# Tuning a minibinder against a RelE/ParE family toxin

Our target was a type II toxin-antitoxin system RelE/ParE family toxin from Lautropia mirabilis.

Target sequence: MKRKTLKVVYSQAAVESISDIVSYCRREFGVSVGRRVRAEFDAVRLLLAQFHYLCPTIERGSVYRKFITAGKNTIVYRFDPIGTEDRILIVAVFSAGTNIDYSDIID

Starting binder: DILDGLSAAELFEVLIEAIEKLWELLESIGVDTESIDFLEFMGEEIEIDVPEEYKEVVKEFKEYIDELEERVVKRVEEEQ

Predicted starting complex, target first:
């Protein structure tokens, strides 16, 4: 049994996207909806520290994987073995209904 | 206990709800939750000024969330 808890970090772009999504939901559907959406992102972050390898890749052979929340927001992340410790980097978050072009993430 | 009968998906929903309730509690007592990174808070990398009468219940919520996370992890592995 191997349960390493990895650091799970957001890129700046991902931070801004999550803030925008939560704020939009809060404004359009109420404070409780915004709080729920935020909690969904928090829960995914907790689990990616241990389950990152179980999510599908964005395309065959990619190092990037995706998780789709119950609210249909898409989290794109990768395992990032930089430096002296391994981590999970969440590189992008897309709101529900976005027509995602993954070619922009690869770099 | 009742958590032992839940599927991984059901446990994940319980985890989300627990996190949501913790945020609701913190907001109700005046904490500025929008400035808080959840993982830093759970990992005790930041401290939040919580009124003394709420410190124990916040601690209990964090412990419950930690237990839920462990149960989700274990249940997912069992369902593999």
């Amino acid at each position: 049994m191997k349960r390493k808890t990895l650091k799970v970090v957001y890129s700046q772009a991902a931070v801004e996207s999550i803030s925008d999504i939560v704020s939009y939901c809060r404004r359009e559907f109420g404070v409780s909806v915004g709080r729920r959406v935020r909690a969904e992102f928090d829960a995914v972050r907790l689990l990616l520290a241990q389950f990152h390898y179980l999510c599908p890749t964005i395309e065959r052979g990619s190092v990037y994987r995706k998780f789709i929340t119950a609210g249909k927001n898409t989290i794109v992340y990768r395992f990032d073995p930089i430096g002296t410790e391994d981590r999970i980097l969440i590189v992008a978050v897309f709101s529900a209904g976005t027509n995602i072009d993954y070619s922009d993430i690869i770099d | 206990d009742i958590l032992d009968g839940l599927s991984a998906a059901e446990l994940f929903e319980v985890l989300i709800e627990a996190i949501e309730k913790l945020w609701e509690l913190l907001e109700s007592i005046g904490v500025d939750t929008e400035s808080i990174d959840f993982l830093e808070f759970m990992g005790e990398e930041i401290e939040i000024d919580v009124p003394e009468e709420y410190k124990e219940v916040v601690k209990e919520f964090k412990e419950y969330i930690d237990e839920l996370e462990e149960r989700v992890v274990k249940r997912v592995e069992e369902e593999q």

Every structure and effect here was predicted, and none was measured.

## Along the binder's first helix

We began with E20R/E77F. Binder E20 lay against target R35 and R36, forming a salt bridge with R36, while E77 only grazed target R3 and F51. The pair was expected to reduce affinity, so the starting binder remained the parent, the design to beat. R20 retained only packing against R36, binder W23 and E24 lost their packing on R35, and F77 reached target L54. Placing a positive charge beside two arginines was the likely problem.

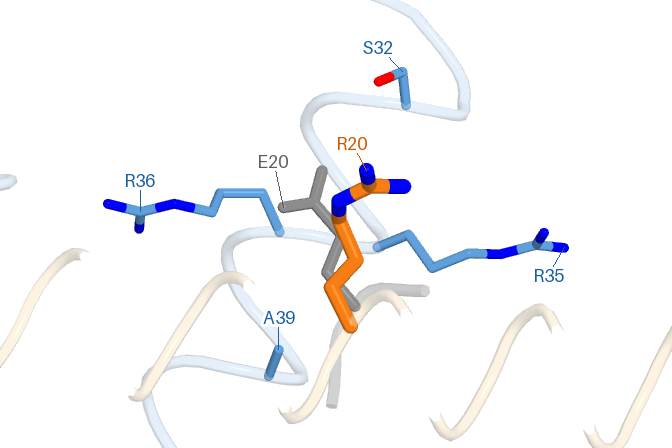
E20R beside target R35 and R36, with the old side chain gray, the new one orange and target residues blue. The close-ups each come from a single predicted structure, whose polar contacts are dashed; only those that persist from model to model count as bonds in the text.

Next came F12W/E27D. Binder F12 rested on target A43, V44, L47 and F67, and E27 formed a salt bridge with target R35. Little change in affinity was expected, and the parent stayed. W12 touched the same residues and D27 kept the bridge, although binder V72 lost contact with L47. Both mutations apparently preserved the existing chemistry.

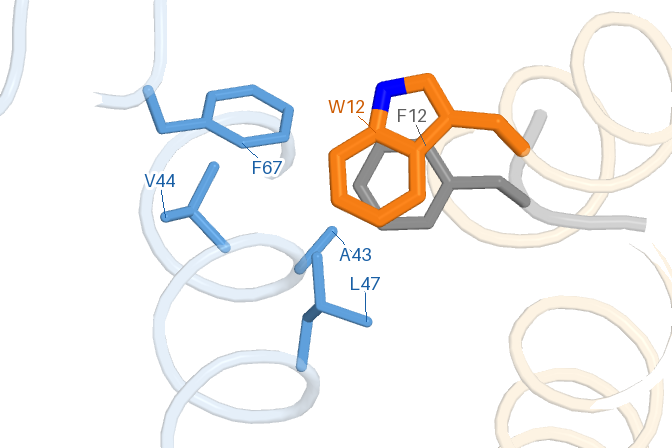
F12W with target A43, V44, L47 and F67.

What about E20D/F61I? This shortened the binder acid that paired with target R36 and replaced F61, a third-helix residue with no lasting target contact. The design was expected to enhance affinity and became the parent. D20 still lay against both target arginines, but its salt bridge moved to R35, and binder Q80 gained contact with target L54. The shorter acid may have suited R35, though an indirect contribution from I61 could not be excluded.

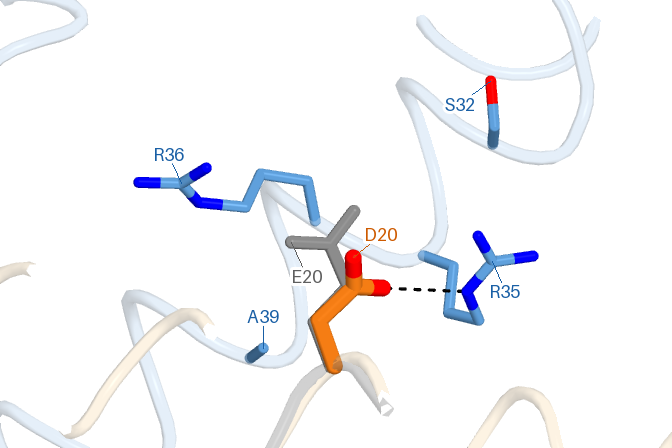
E20D with target S32, R35, R36 and A39.

## Around target L46 and L47, and back along their helix

F12V/E69Y shrank binder F12, on the hydrophobic patch around target L47, and replaced E69, which touched target L46 and formed a salt bridge with R3. Enhanced affinity was expected, and both mutations were carried forward into a new parent. V12 touched only L47, while Y69 lay against target M1 and L46 and hydrogen-bonded to the L46 backbone. Binder E70 took over the bridge to R3, and I16 reached target A43. Tyrosine plausibly added packing while its neighbour preserved the charge pairing, but neither mutation was tested alone.

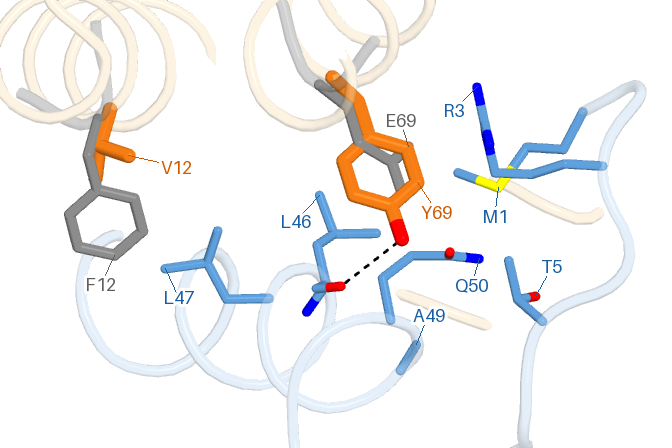
E69Y and F12V with target M1, R3, L46, L47 and Q50.

Then we had I16F/W23K. Binder I16 sat among target R36, A39, E40 and A43, while W23 lay along R35 and R38 and hydrogen-bonded to D42. These mutations were expected to reduce affinity sharply. The binder adopted a different pose, with F16 on target L47, F51 and L54, and K23 just brushing L54. Crowding a snug site while removing the broad tryptophan ring probably undermined the original arrangement.

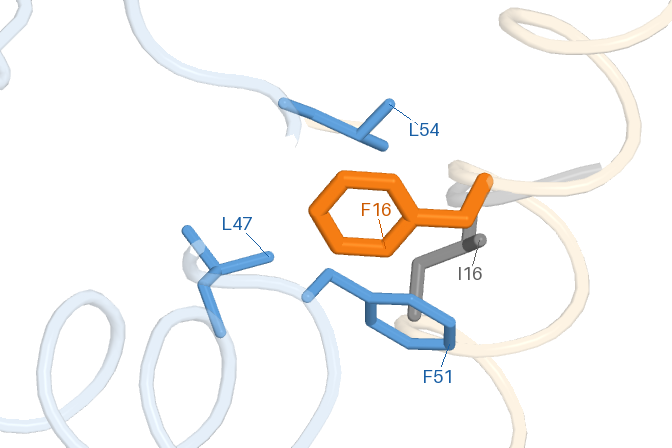
I16F with target L47, F51 and L54, the parent overlaid on the variant's pose.

In L39F/Y69S, both binder positions bordered target L46: L39 also touched R45, and Y69 also touched M1. A large reduction in affinity was expected. F39 traded L46 for target A49. S69 still touched L46 and hydrogen-bonded to target Q50, but lost M1 and the backbone bond, and packing along the binder's first helix rearranged. Poorer coverage of L46 seemed a reasonable explanation.

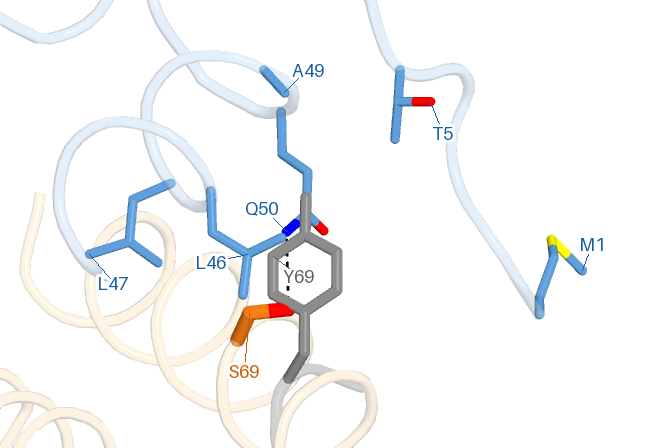
Y69S with target M1, L46 and Q50.

L39R/Y69E put charges at those same binder positions, replacing the leucine on target R45 and L46 and the tyrosine on M1 and L46. This was expected to reduce affinity greatly. R39 touched only R45, a like charge, and E69 made the same contacts as the serine had. The greasy side chain of L46 presumably preferred its uncharged neighbours.

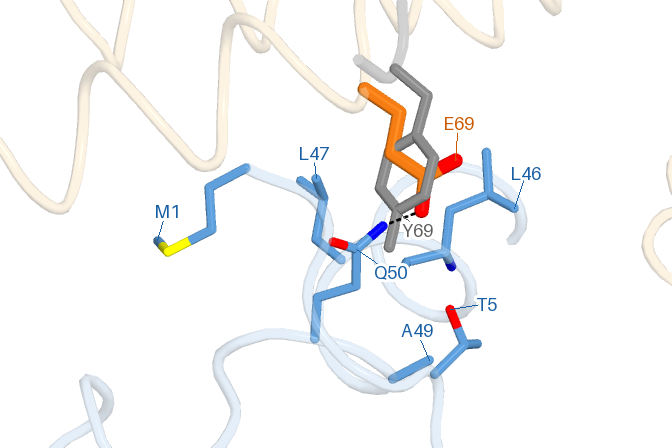
Y69E with target M1, L46, A49 and Q50.

## The third helix and target F51

Farther along the binder, V76M/E77P changed two residues resting on target F51. The expected effect was reduced affinity. M76 kept that contact, and the backbone of P77 hydrogen-bonded to target R3. Despite some new contacts nearby, binder E70 lost its bridge to R3 and Q80 left target L54. Proline, which lacks the backbone hydrogen that a helix uses, may have distorted the helix end.

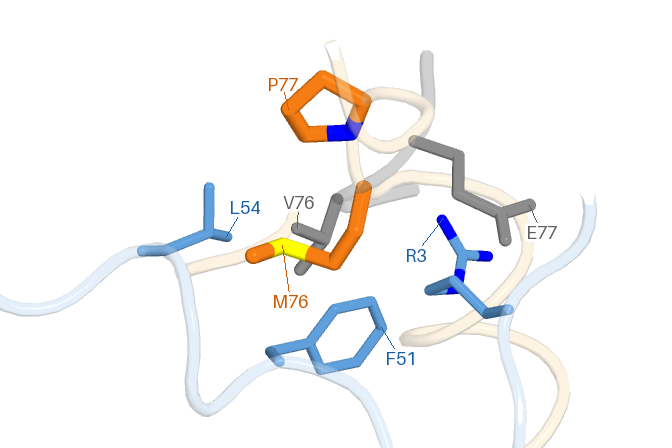
V76M and E77P with target R3, F51 and L54.

V73Y/E77K enlarged binder V73, which touched target R3 and F51, and reversed the charge of E77, also on F51. Affinity was expected to stay about level, and the parent was retained. Y73 kept both partners and added target Q50, while K77 only skimmed F51 and Y53. Either this edge was tolerant, or a gain and a loss cancelled.

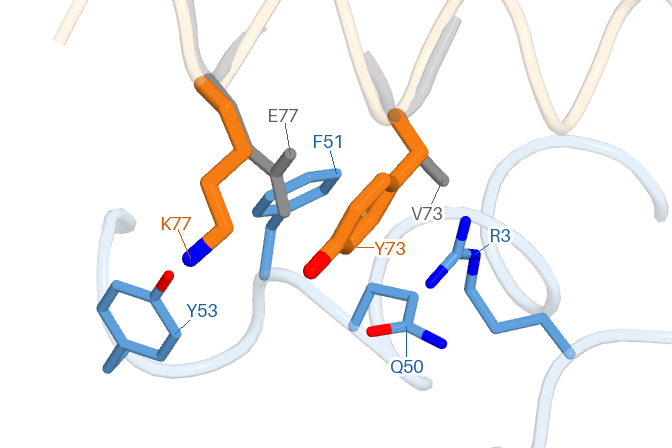
V73Y and E77K with target R3, Q50, F51 and Y53.

With L22F/V73I, the binder valine on target R3 and F51 grew by one carbon, alongside a change at L22, which had no persistent target contact. No appreciable change in affinity was expected, and neither mutation was kept. F22 stayed off the target, and I73 added target Q50. Position 73 seemed to have room for larger side chains without clearly rewarding them.

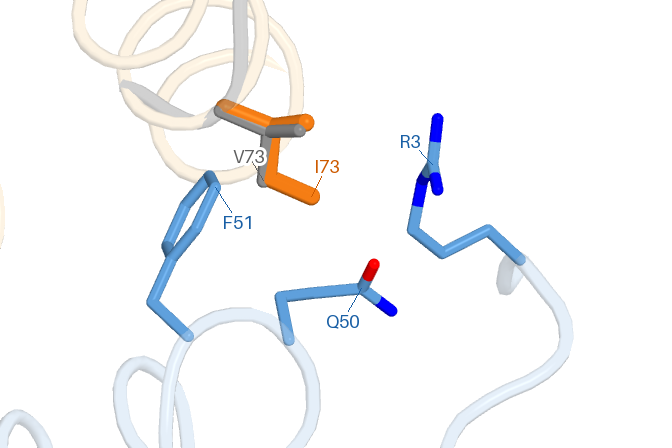
V73I with target R3, Q50 and F51.

## Target R35, R38 and D42

D20Y/I36E took us back to the arginines. Binder D20 formed a salt bridge with target R35, and the backbone of loop residue I36 hydrogen-bonded to target R38. The design was expected to reduce affinity substantially. The pose shifted: Y20 hydrogen-bonded to target S32 and R35, and E36 touched target V15. Binder D37 lost its bridge to target R45, and F38 left target D42. The new contacts apparently could not repay the lost charge pairs and loop anchoring.

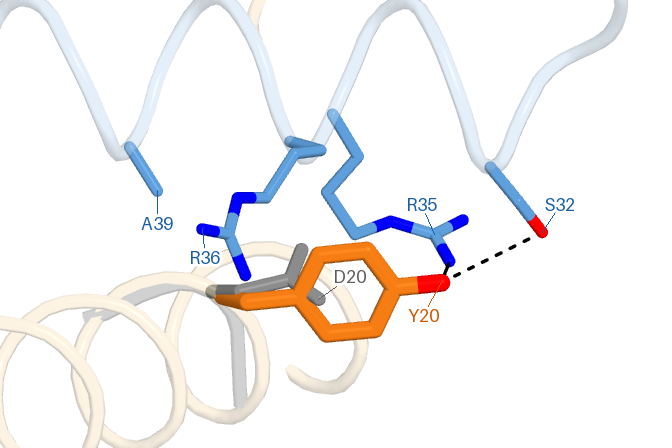
D20Y with target S32, R35, R36 and A39.

And E27K/F38V? Binder E27 was another salt-bridge partner of target R35, while F38, in the second helix, lay on target D42 and L46. Here a steep reduction in affinity was expected. No reliable binding pose emerged, so there were no new contacts to interpret. Repulsion from R35 and loss of the aromatic ring were both plausible causes.

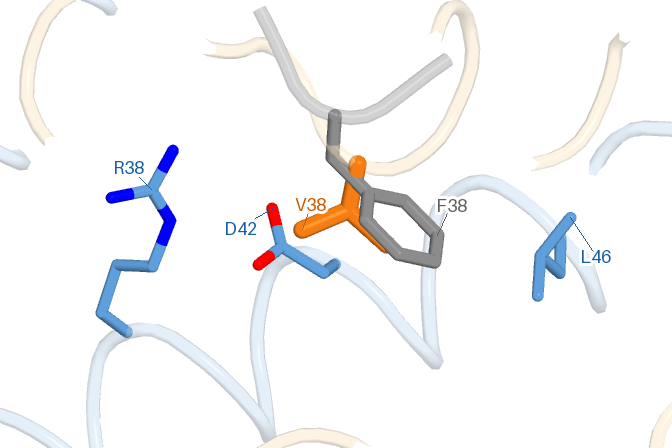
F38V overlaid on the parent's pose, with target R38, D42 and L46.

## Across the interface, from target R3 to R38

Y69E/V73I replaced the binder tyrosine on target M1 and L46, together with the valine on R3 and F51. The combination was expected to reduce affinity. E69 touched L46 and bridged to R3, but lacked the M1 contact and backbone bond, while I73 exchanged R3 for target Q50. Since V73I had been tolerated in another pairing, losing tyrosine was the likelier cause.

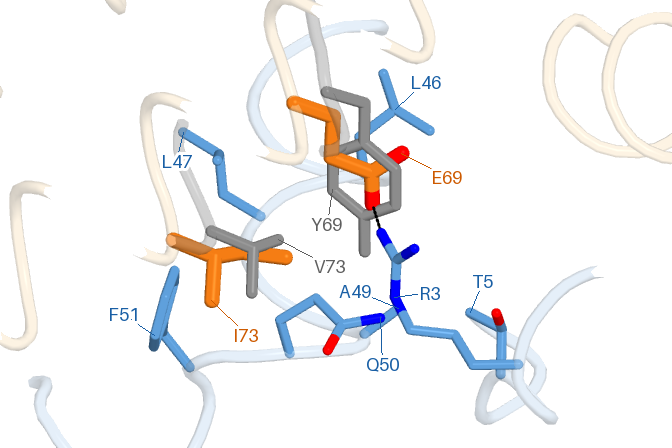
Y69E and V73I with target R3, L46, Q50 and F51.

I19Y/E24Y introduced two rings into the first helix. Binder I19 nestled against target A39, D42 and A43, and E24 lay along target R35 in a salt bridge. Affinity was expected to be greatly reduced. The binder could not be placed with confidence, leaving any explanation tentative. Tyrosine may have been too bulky opposite the alanines, and R35 was also deprived of an acidic partner.

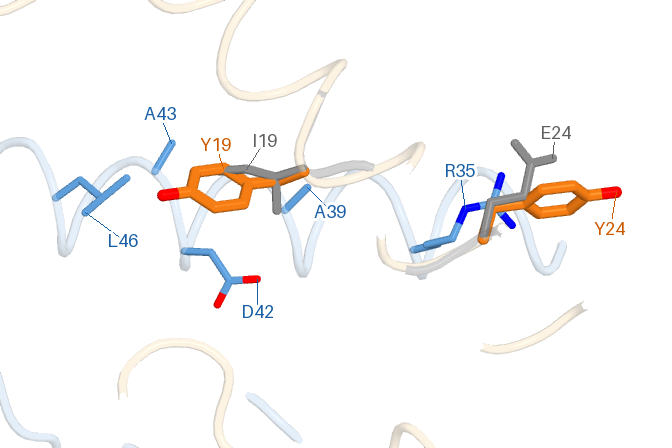
I19Y and E24Y overlaid on the parent's pose, with target R35, A39, D42 and A43.

K59E/Y69E placed acids at binder K59, which made no sustained target contact, and Y69, the partner of target M1 and L46. This pair was expected to reduce affinity markedly. E59 stayed off the target, E69 touched only L46, and binder E70 and E77 lost target R3 and F51, respectively. The result again suggested that tyrosine mattered, though the contacts did not reveal what E59 contributed.

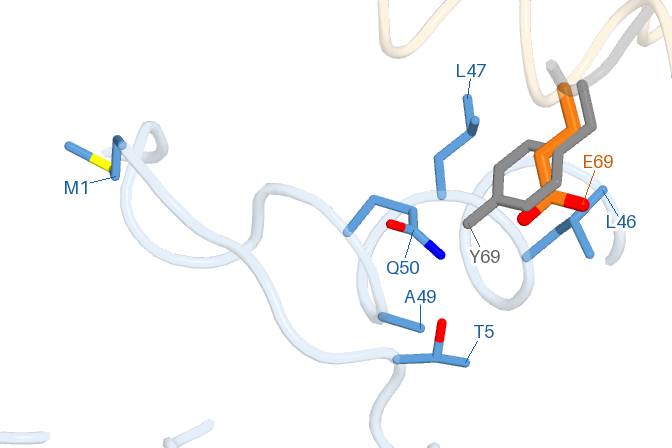
Y69E with target M1, T5, L46 and Q50.

In T33D/E77L, the original binder threonine hydrogen-bonded through its backbone to target R38, and the glutamate leaned on target F51. Reduced affinity was expected. D33 kept the backbone bond and added a salt bridge to R38, and L77 stayed on F51, but binder E70 lost its bridge to target R3. That loss may have outweighed the gain, although the contacts offered no clear explanation.

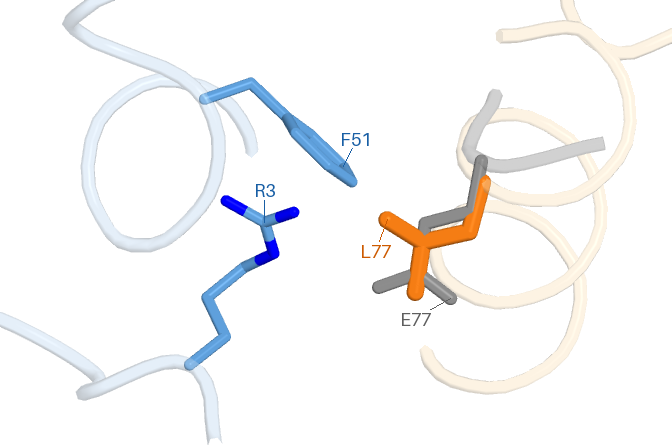
E77L with target R3 and F51.

## The interface as a whole

The best design overall carried F12V/E20D/F61I/E69Y. It had a confidently predicted interface, and together its mutations were expected to enhance affinity greatly over the start.

Final binder: DILDGLSAAELVEVLIEAIDKLWELLESIGVDTESIDFLEFMGEEIEIDVPEEYKEVVKEIKEYIDELYERVVKRVEEEQ

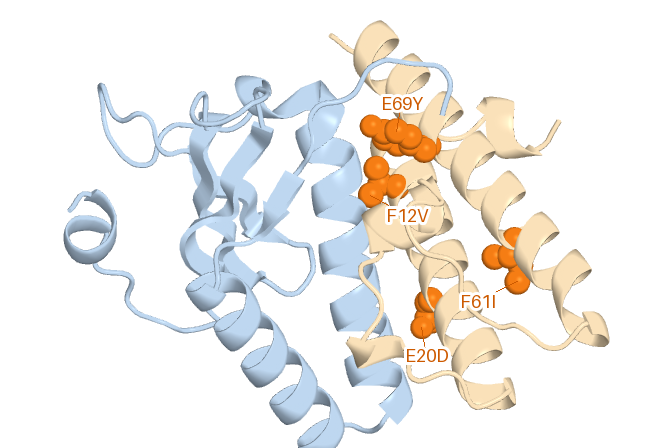
The final complex, with the target pale blue, the binder pale orange and side chains that differ from the start as orange spheres.

So what did this target want? The predictions favored acids facing its arginines: binder D20, E24 and E27 at target R35, E13 at R36, E34 at R26, D37 at R45, and E70 at R3. They favored aliphatic binder residues, I16 and I19, over target A39 and A43, with W23 and the loop backbone at positions 33 and 36 holding target R38.

Around target L46, they favored hydrophobic cover from binder L15, F38, L39 and Y69, the tyrosine also supplying a hydrogen bond to the target's backbone. Binder V73 and V76 covered target F51. Positions 12 and 73 appeared to accept both small hydrophobic and aromatic side chains.

Because mutations came in pairs, each warning remained an inference. Still, the predictions argued against positive binder residues facing the arginines, bulky rings at 16 or 19, proline near the end of the third helix, and giving up the side chains that covered target L46.